Researcher: The surface in question is a patch of helices and adjoining loops, with acidic side chains set among hydrophobic ones, on a bacterial co-chaperone DjlA N-terminal domain-containing protein. The binder is a 123-residue nanobody, numbered sequentially rather than by an antibody scheme.

The target is: MLDWNKIKDKTSQFISDAGQKIRQYTPESFSKEKKFVNSLVISMALMTMADKKASTEEVVAAIDLIKDIDEIKDLNMTTDAIELYELHIEELSKVIDNPTKWILTEAKLLSELSKMQAYPEYPPMIEALVNHIANVDGHLDETEAQMQKKILVAISK

The starting binder is: EVQLVESGGGLVKPGGSLRLSCAASGFTFSNAIIAWFRQAPGKEREFVSAILIGGRTNYARSVKGRFTISRDNAKNSLYLQMNSLRAEDTAVYYCAAQVRYRPVLRAEYYDYWGQGTLVTVSS

The two are predicted to dock like this:
Amino acid sequence: MLDWNKIKDKTSQFISDAGQKIRQYTPESFSKEKKFVNSLVISMALMTMADKKASTEEVVAAIDLIKDIDEIKDLNMTTDAIELYELHIEELSKVIDNPTKWILTEAKLLSELSKMQAYPEYPPMIEALVNHIANVDGHLDETEAQMQKKILVAISK
Amino acid sequence: EVQLVESGGGLVKPGGSLRLSCAASGFTFSNAIIAWFRQAPGKEREFVSAILIGGRTNYARSVKGRFTISRDNAKNSLYLQMNSLRAEDTAVYYCAAQVRYRPVLRAEYYDYWGQGTLVTVSS
Repeated sequence: MLDWNKIKDKTSQFISDAGQKIRQYTPESFSKEKKFVNSLVISMALMTMADKKASTEEVVAAIDLIKDIDEIKDLNMTTDAIELYELHIEELSKVIDNPTKWILTEAKLLSELSKMQAYPEYPPMIEALVNHIANVDGHLDETEAQMQKKILVAISK
Repeated sequence: EVQLVESGGGLVKPGGSLRLSCAASGFTFSNAIIAWFRQAPGKEREFVSAILIGGRTNYARSVKGRFTISRDNAKNSLYLQMNSLRAEDTAVYYCAAQVRYRPVLRAEYYDYWGQGTLVTVSS
């Protein structure tokens, strides 16, 4: 019988901090609400990094948006959301120059989003956020449009 | 003009402690990833620690558990509390900042650098 703690441990070790193993990211153990918050910030991180670049100004703007999301505030998870968002940005930034690792990291994040299909109330909220981000500039570039599409496909049944 | 000015270096015995400070000006400090690097005589500059915009911290394996990085955005200052110092911690310590979100371990991604402050750990 598989030991769920060992499986969670191995998953955590793929999300490294300073090149060493990381023990804190275990999304399977998250509450329903924390899984939802994680899905929101995964979507934000994928959109931020759609062109494989992120200025610190873009990251600050995303963090400011997180602080303004009532659903996150009402759960008292704003600090958790910011921490998770920056964890995902950091992991994506480490693989920008390695196409194979990029594809694998992106696929893992999209797979986490697809799990939200089990909660009928969450995909529409994720879609609303992603559409909001896509419209902020007034002009959606091709990489953002492709990422938006991947996210919407992942959360669709 | 961007300036990063380190202070707090000095001579300390093994097992001792020091607190380094870095005063920043000329850029939006709260919008930057800030880090400590060090360079021992005859060696390459190496990563010590970083603190990210949202507060996440990173440490080199050799210093984790002994060093603590912190930042005070109101004072535009970065700190490094160094405990349980060892002879191999002897180096010039540099404060560095980047305004692009790039991997924190790579010195070439940092846009601004201080002059350095010398830490000597000797019996």

Modeller: Every structure and effect I describe comes from computational prediction, not measurement. Substitutions are always in the binder, and each mutant is compared with the working design, the best so far.

Researcher: Does Arg56Tyr, in CDR2, cost us anything in binding?

Modeller: Yes, predicted binding drops. Neither this mutant nor the starting binder settles into a reliable pose, so contacts cannot explain the difference. We keep the starting sequence.

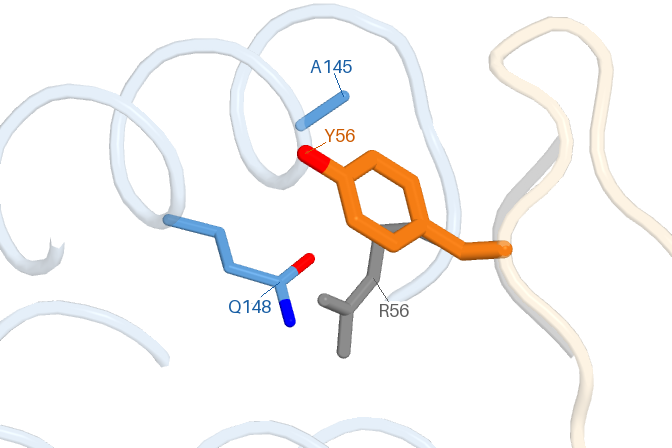
Arg56Tyr is overlaid near target Ala145 and Gln148, with the old side chain gray, the new one orange and target residues blue. In every panel, a dashed line is a polar contact in that particular model; the discussion ignores those that don't recur across predictions.

Researcher: Does Arg100Glu, in CDR3, reduce binding?

Modeller: No, it increases predicted binding and is carried forward. The binder now adopts a defined pose, with its Glu100 just brushing target Ala54, Ser55 and Thr56. With so little contact, the benefit may come from removing a positive charge near target Lys53.

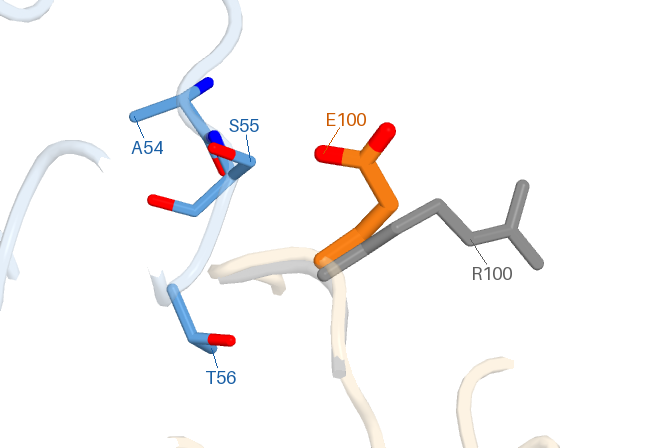
Arg100Glu is shown beside target Ala54, Ser55 and Thr56.

Researcher: What is your verdict on Val99Leu/Tyr101Arg in CDR3: help, hindrance or neither?

Modeller: A large predicted hindrance, leaving no dependable pose. In the working design, binder Val99 and Tyr101 form backbone-to-backbone hydrogen bonds with target Thr56 and Ala54, respectively. The tyrosine also rests against target Ala54, Val59, Glu86 and Ile89 and hydrogen-bonds to Glu86. Losing that ring is a plausible cause, though the substitutions are not separated.

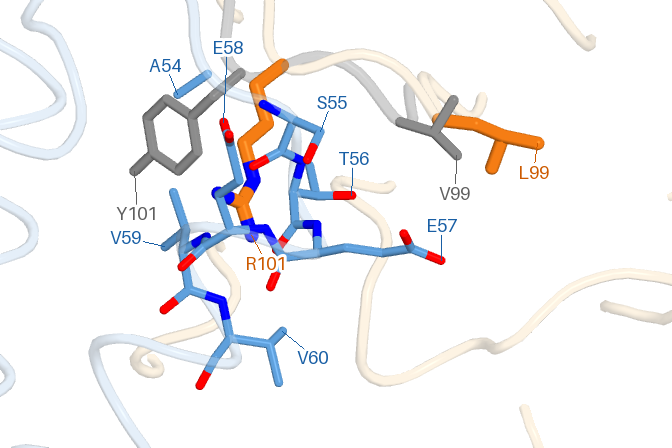
Val99Leu/Tyr101Arg is overlaid near target Ala54, Thr56 and Val59.

Researcher: Is Gln98Leu, also in CDR3, an improvement or a regression?

Modeller: A large improvement in modelled binding, and it joins the working design. Both side chains only graze target Thr56, so direct contact does not explain it. Elsewhere, the backbones of binder Gly55 and Arg56 gain hydrogen bonds to target Glu86, while binder Asn31 and Tyr101 lose packing against target Val60 and Ala54, respectively. Leucine may act indirectly, by changing how the loops sit.

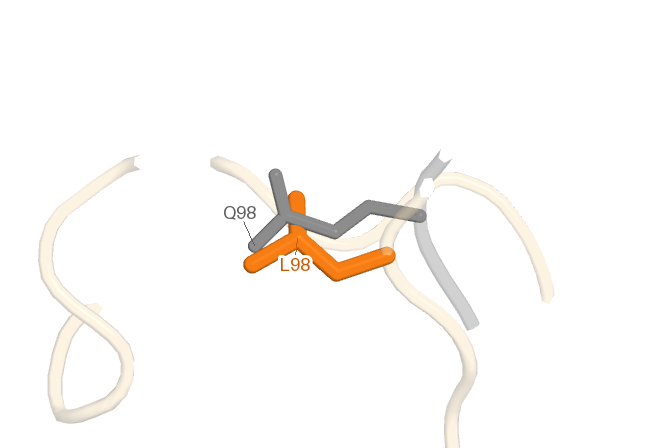
Gln98Leu is shown with no target residue close enough to draw.

Researcher: If I introduce Tyr101Val, what happens to binding?

Modeller: It is predicted to fall sharply, and the pose becomes uncertain. Valine has no hydroxyl for target Glu86 and is probably too short to span target Thr56, Val59 and Ile89 as the ring does. The binder keeps Tyr101.

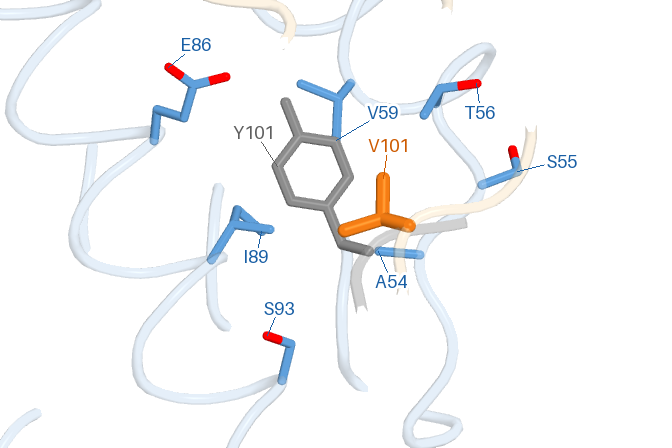
Tyr101Val is overlaid near target Val59, Glu86 and Ile89.

Researcher: Does Arg56Tyr cost us anything in the present working design?

Modeller: Yes, much of the computed binding is lost, along with any clear placement. Binder Arg56 lies against target Glu86 and Leu87 and forms a salt bridge with Glu90. A rigid, neutral ring probably suits this acidic stretch less well than a flexible, positive side chain.

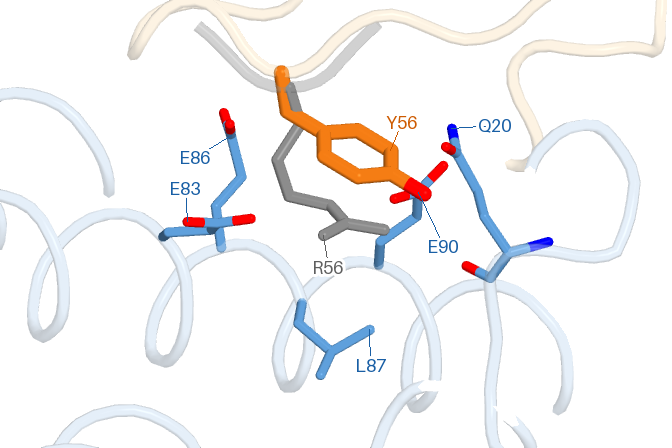
Arg56Tyr is overlaid near target Glu86, Leu87 and Glu90.

Researcher: Does Gly54Ser/Tyr101Arg, spanning CDR2 and CDR3, reduce binding?

Modeller: Yes, the predicted reduction is large, and no trustworthy pose remains. Before the change, binder Gly54 hydrogen-bonds to target Glu86 through its backbone, and binder Tyr101 through its hydroxyl. Each mutant lacking that tyrosine fares badly, so this says little about serine itself.

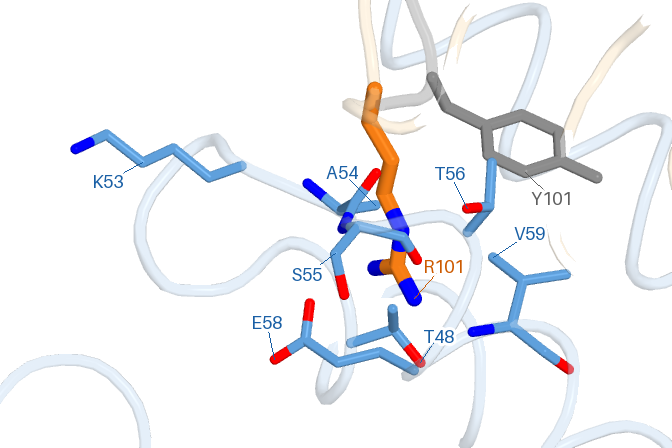
Tyr101Arg is overlaid near target Ala54, Thr56 and Val59.

Researcher: Is Ala32Lys/Leu52Asp, in CDR1 and CDR2, a help, a hindrance or neither?

Modeller: A major hindrance in the prediction, with the docking unresolved. Binder Ala32 scarcely reaches target Thr56, whereas binder Leu52 leans on target Glu86 and Glu90. Aspartate would likely be repelled by those glutamates, although the bulkier lysine could also contribute.

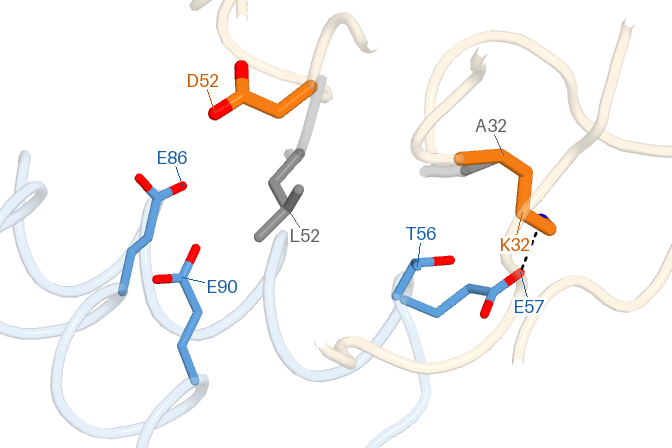
Ala32Lys/Leu52Asp is shown with target Thr56, Glu57, Glu86 and Glu90.

Researcher: Is Ile53Thr/Gly54Glu, in CDR2, an improvement or a regression?

Modeller: A steep predicted regression, without a settled pose. Binder Ile53 covers target Thr56, Val59 and Ile63, a largely hydrophobic patch. Threonine offers that patch less nonpolar surface, and the new glutamate brings negative charge beside target Glu86. Either could be responsible.

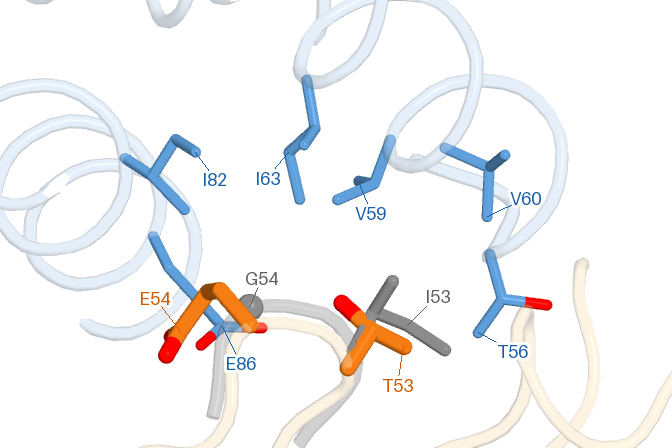
Ile53Thr/Gly54Glu is overlaid near target Val59, Ile63 and Glu86.

Researcher: Suppose I introduce Tyr109Phe in CDR3. What happens?

Modeller: Predicted binding stays put. Binder Tyr109 only skims target Asp97, and phenylalanine makes no consistent contact, so the hydroxyl appears dispensable. The working design is unchanged.

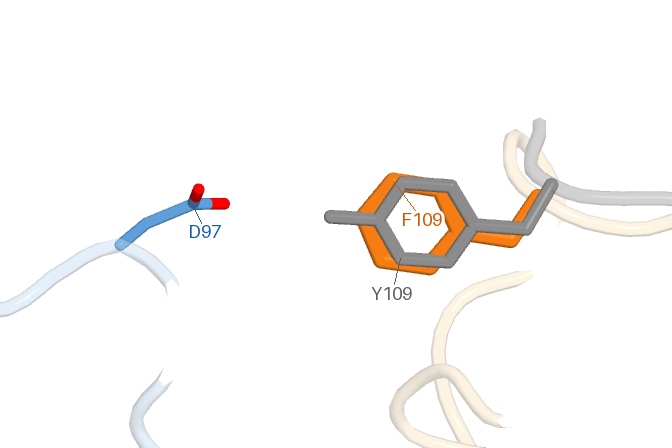
Tyr109Phe is shown with target Asp97.

Researcher: Does Gly54Ser/Asn58Arg, in CDR2, cost us any binding?

Modeller: No, it gains predicted binding, and both substitutions are kept. Binder Ser54 retains the backbone hydrogen bond to target Glu86 and adds packing and a side-chain hydrogen bond there. At binder position 58, a hydrogen bond to target Glu90 becomes a salt bridge. Both suit an acidic helix, but neither can take sole credit. Nearby contacts shift too: binder Arg56 now lies against target Glu83, while binder Gly55 and Arg56 give up their backbone bonds to target Glu86.

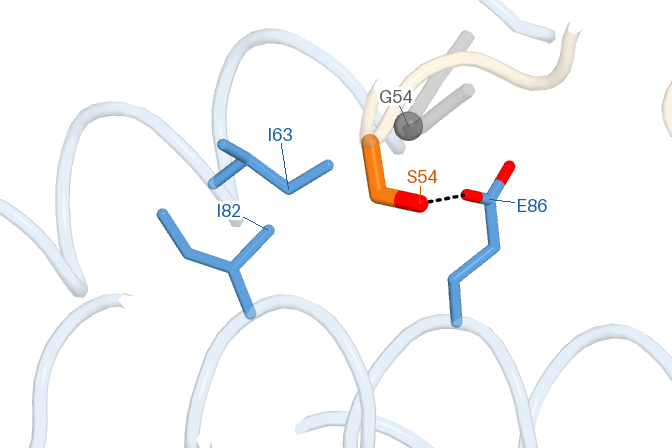
Gly54Ser is shown with target Ile63, Ile82 and Glu86.

Researcher: Does Ile53Asn/Arg58Lys reduce binding?

Modeller: Yes, modelled binding falls greatly, and the binder cannot be placed reliably. Polar asparagine replaces an isoleucine that sits against target Val59, Val60 and Ile63. Lysine keeps the charge that pairs with target Glu90, so I suspect the asparagine more, though the pair cannot establish that.

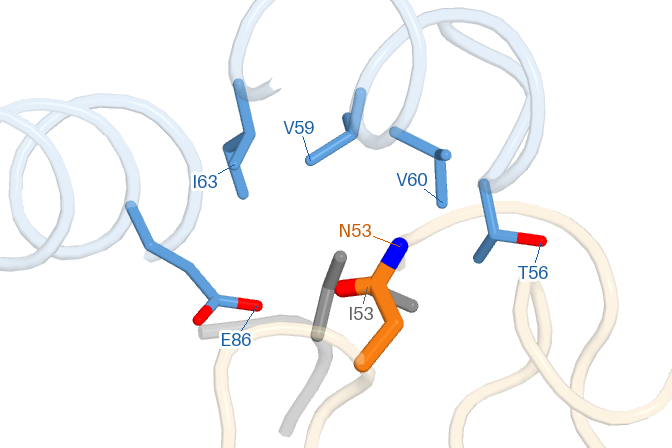
Ile53Asn is overlaid near target Val59, Val60 and Ile63.

Researcher: Your verdict on Ile53Leu/Val99Thr: help, hindrance or neither?

Modeller: A help to predicted binding, and both enter the working design. Binder Leu53 stays on target Val59 and Val60 but trades Ile63 for Thr56. Binder Thr99 preserves valine's backbone bonds to target Thr56. Meanwhile, binder Ser54 gains packing against target Ile82 and Glu83, and binder Arg56 loses its salt bridge with target Glu90. A differently branched hydrophobic side chain may seat CDR2 better, but neither substitution is isolated.

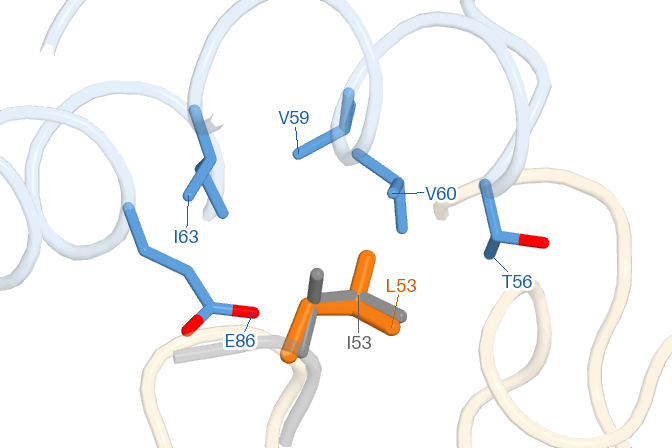
Ile53Leu is shown with target Thr56, Val59, Val60 and Ile63.

Researcher: Is Thr99His/Glu100Ile an improvement or a regression?

Modeller: Neither; computed binding is on par, and the mutant is not adopted. Binder His99 makes the same backbone bonds to target Thr56, which may explain why such a different side chain is tolerated. Binder Ile100 gives up glutamate's hydrogen bond to the backbone of target Ala54 and instead rests on target Lys53 and Ser55.

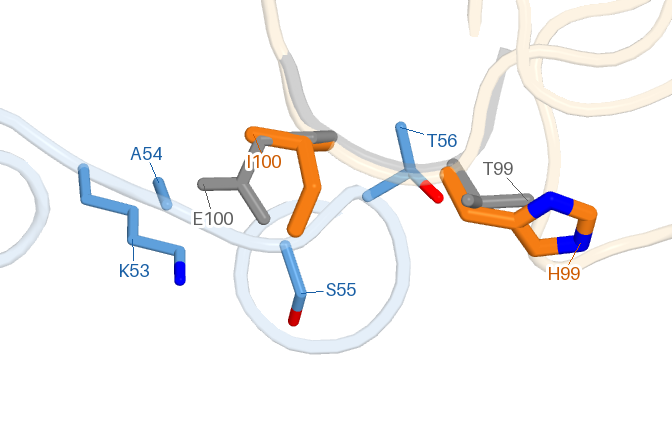
Thr99His/Glu100Ile is shown with target Lys53, Ala54, Ser55 and Thr56.

Researcher: What happens to binding if I introduce Ser54Tyr?

Modeller: It is expected to decrease sharply. Tyrosine still contacts target Ile82 and hydrogen-bonds to Glu86, but loses serine's backbone bond to that glutamate and its packing against target Glu83. Binder Arg56 also leaves target Glu83, and binder Glu100 loses its bond to target Ala54. The ring seems too bulky for the loop to sit closely, so serine stays.

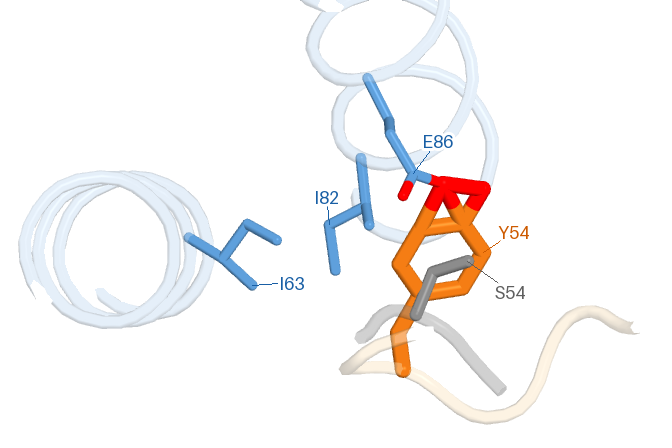
Ser54Tyr is overlaid near target Ile63, Ile82 and Glu86.

Researcher: Does Leu53Asp/Glu100Val cost us anything?

Modeller: Yes, the predicted loss is large, and no convincing pose emerges. Aspartate puts a charge where leucine covers target Val59 and Val60, close to acidic Glu86. Valine cannot make glutamate's side-chain bond to target Ala54, but isoleucine is tolerated there alongside binder His99, making aspartate the likelier cause.

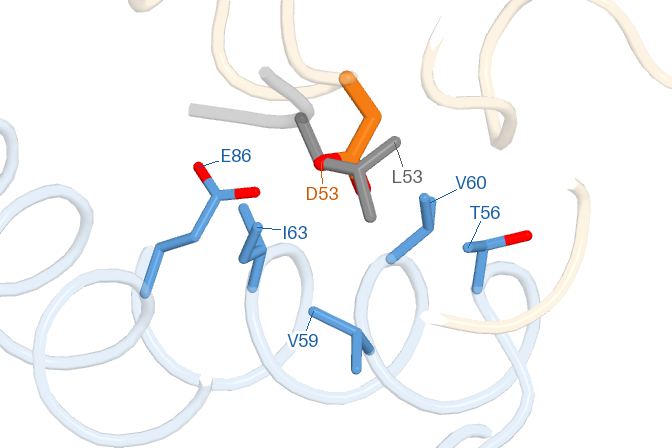
Leu53Asp is overlaid near target Val59, Val60 and Glu86.

Researcher: Does Glu100Asn reduce binding?

Modeller: No, predicted binding holds. The hydrogen bond to target Ala54 gives way to glancing contact with target Ala54, Ser55 and Thr56. This suggests that the gain from Arg100Glu owes more to removing arginine than to adding an acid. The working design keeps Glu100.

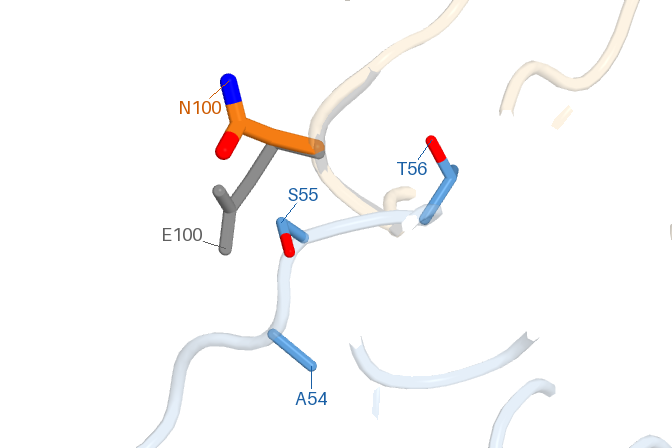
Glu100Asn is overlaid near target Ala54, Ser55 and Thr56.

Researcher: Which design ranks best overall?

Modeller: The one carrying Ile53Leu/Gly54Ser/Asn58Arg/Gln98Leu/Val99Thr/Arg100Glu. It has a confidently modelled interface and is predicted to bind far better than the starting binder.

Its sequence is: EVQLVESGGGLVKPGGSLRLSCAASGFTFSNAIIAWFRQAPGKEREFVSAILLSGRTRYARSVKGRFTISRDNAKNSLYLQMNSLRAEDTAVYYCAALTEYRPVLRAEYYDYWGQGTLVTVSS

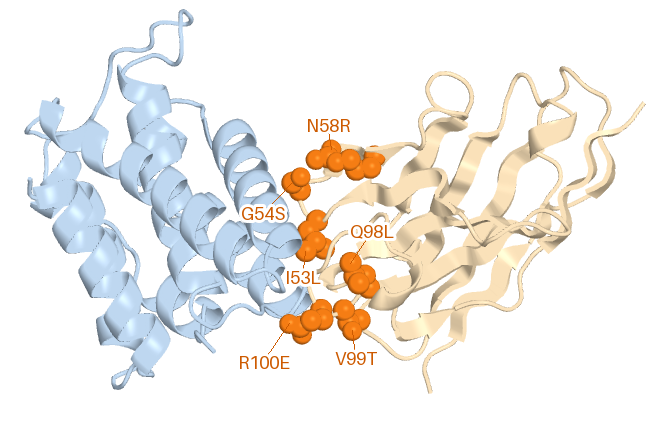
The whole complex is shown with the target pale blue, the binder pale orange and side chains that differ from the start as orange spheres.

Researcher: What does this target want from a binder?

Modeller: The predictions favor hydrophobic cover for target Val59 and Val60, with hydrogen-bond donors and positive charge facing target Glu83, Glu86 and Glu90. In the binder's CDR2, that means leucine at 52, leucine or isoleucine at 53, a small residue such as serine at 54, and arginines at 56 and 58, though several of these preferences rest on paired substitutions.

In CDR3, they favor Tyr101, which combines packing with a hydrogen bond to target Glu86, and Leu98, whose benefit appears indirect. Binder position 99 works through its backbone and, like 100 and 109, tolerates some variety. The predictions argue against replacing binder Tyr101, and against acids at binder positions 52 to 54, polar residues at 53, bulky rings at 54 or 56, and arginine at 100.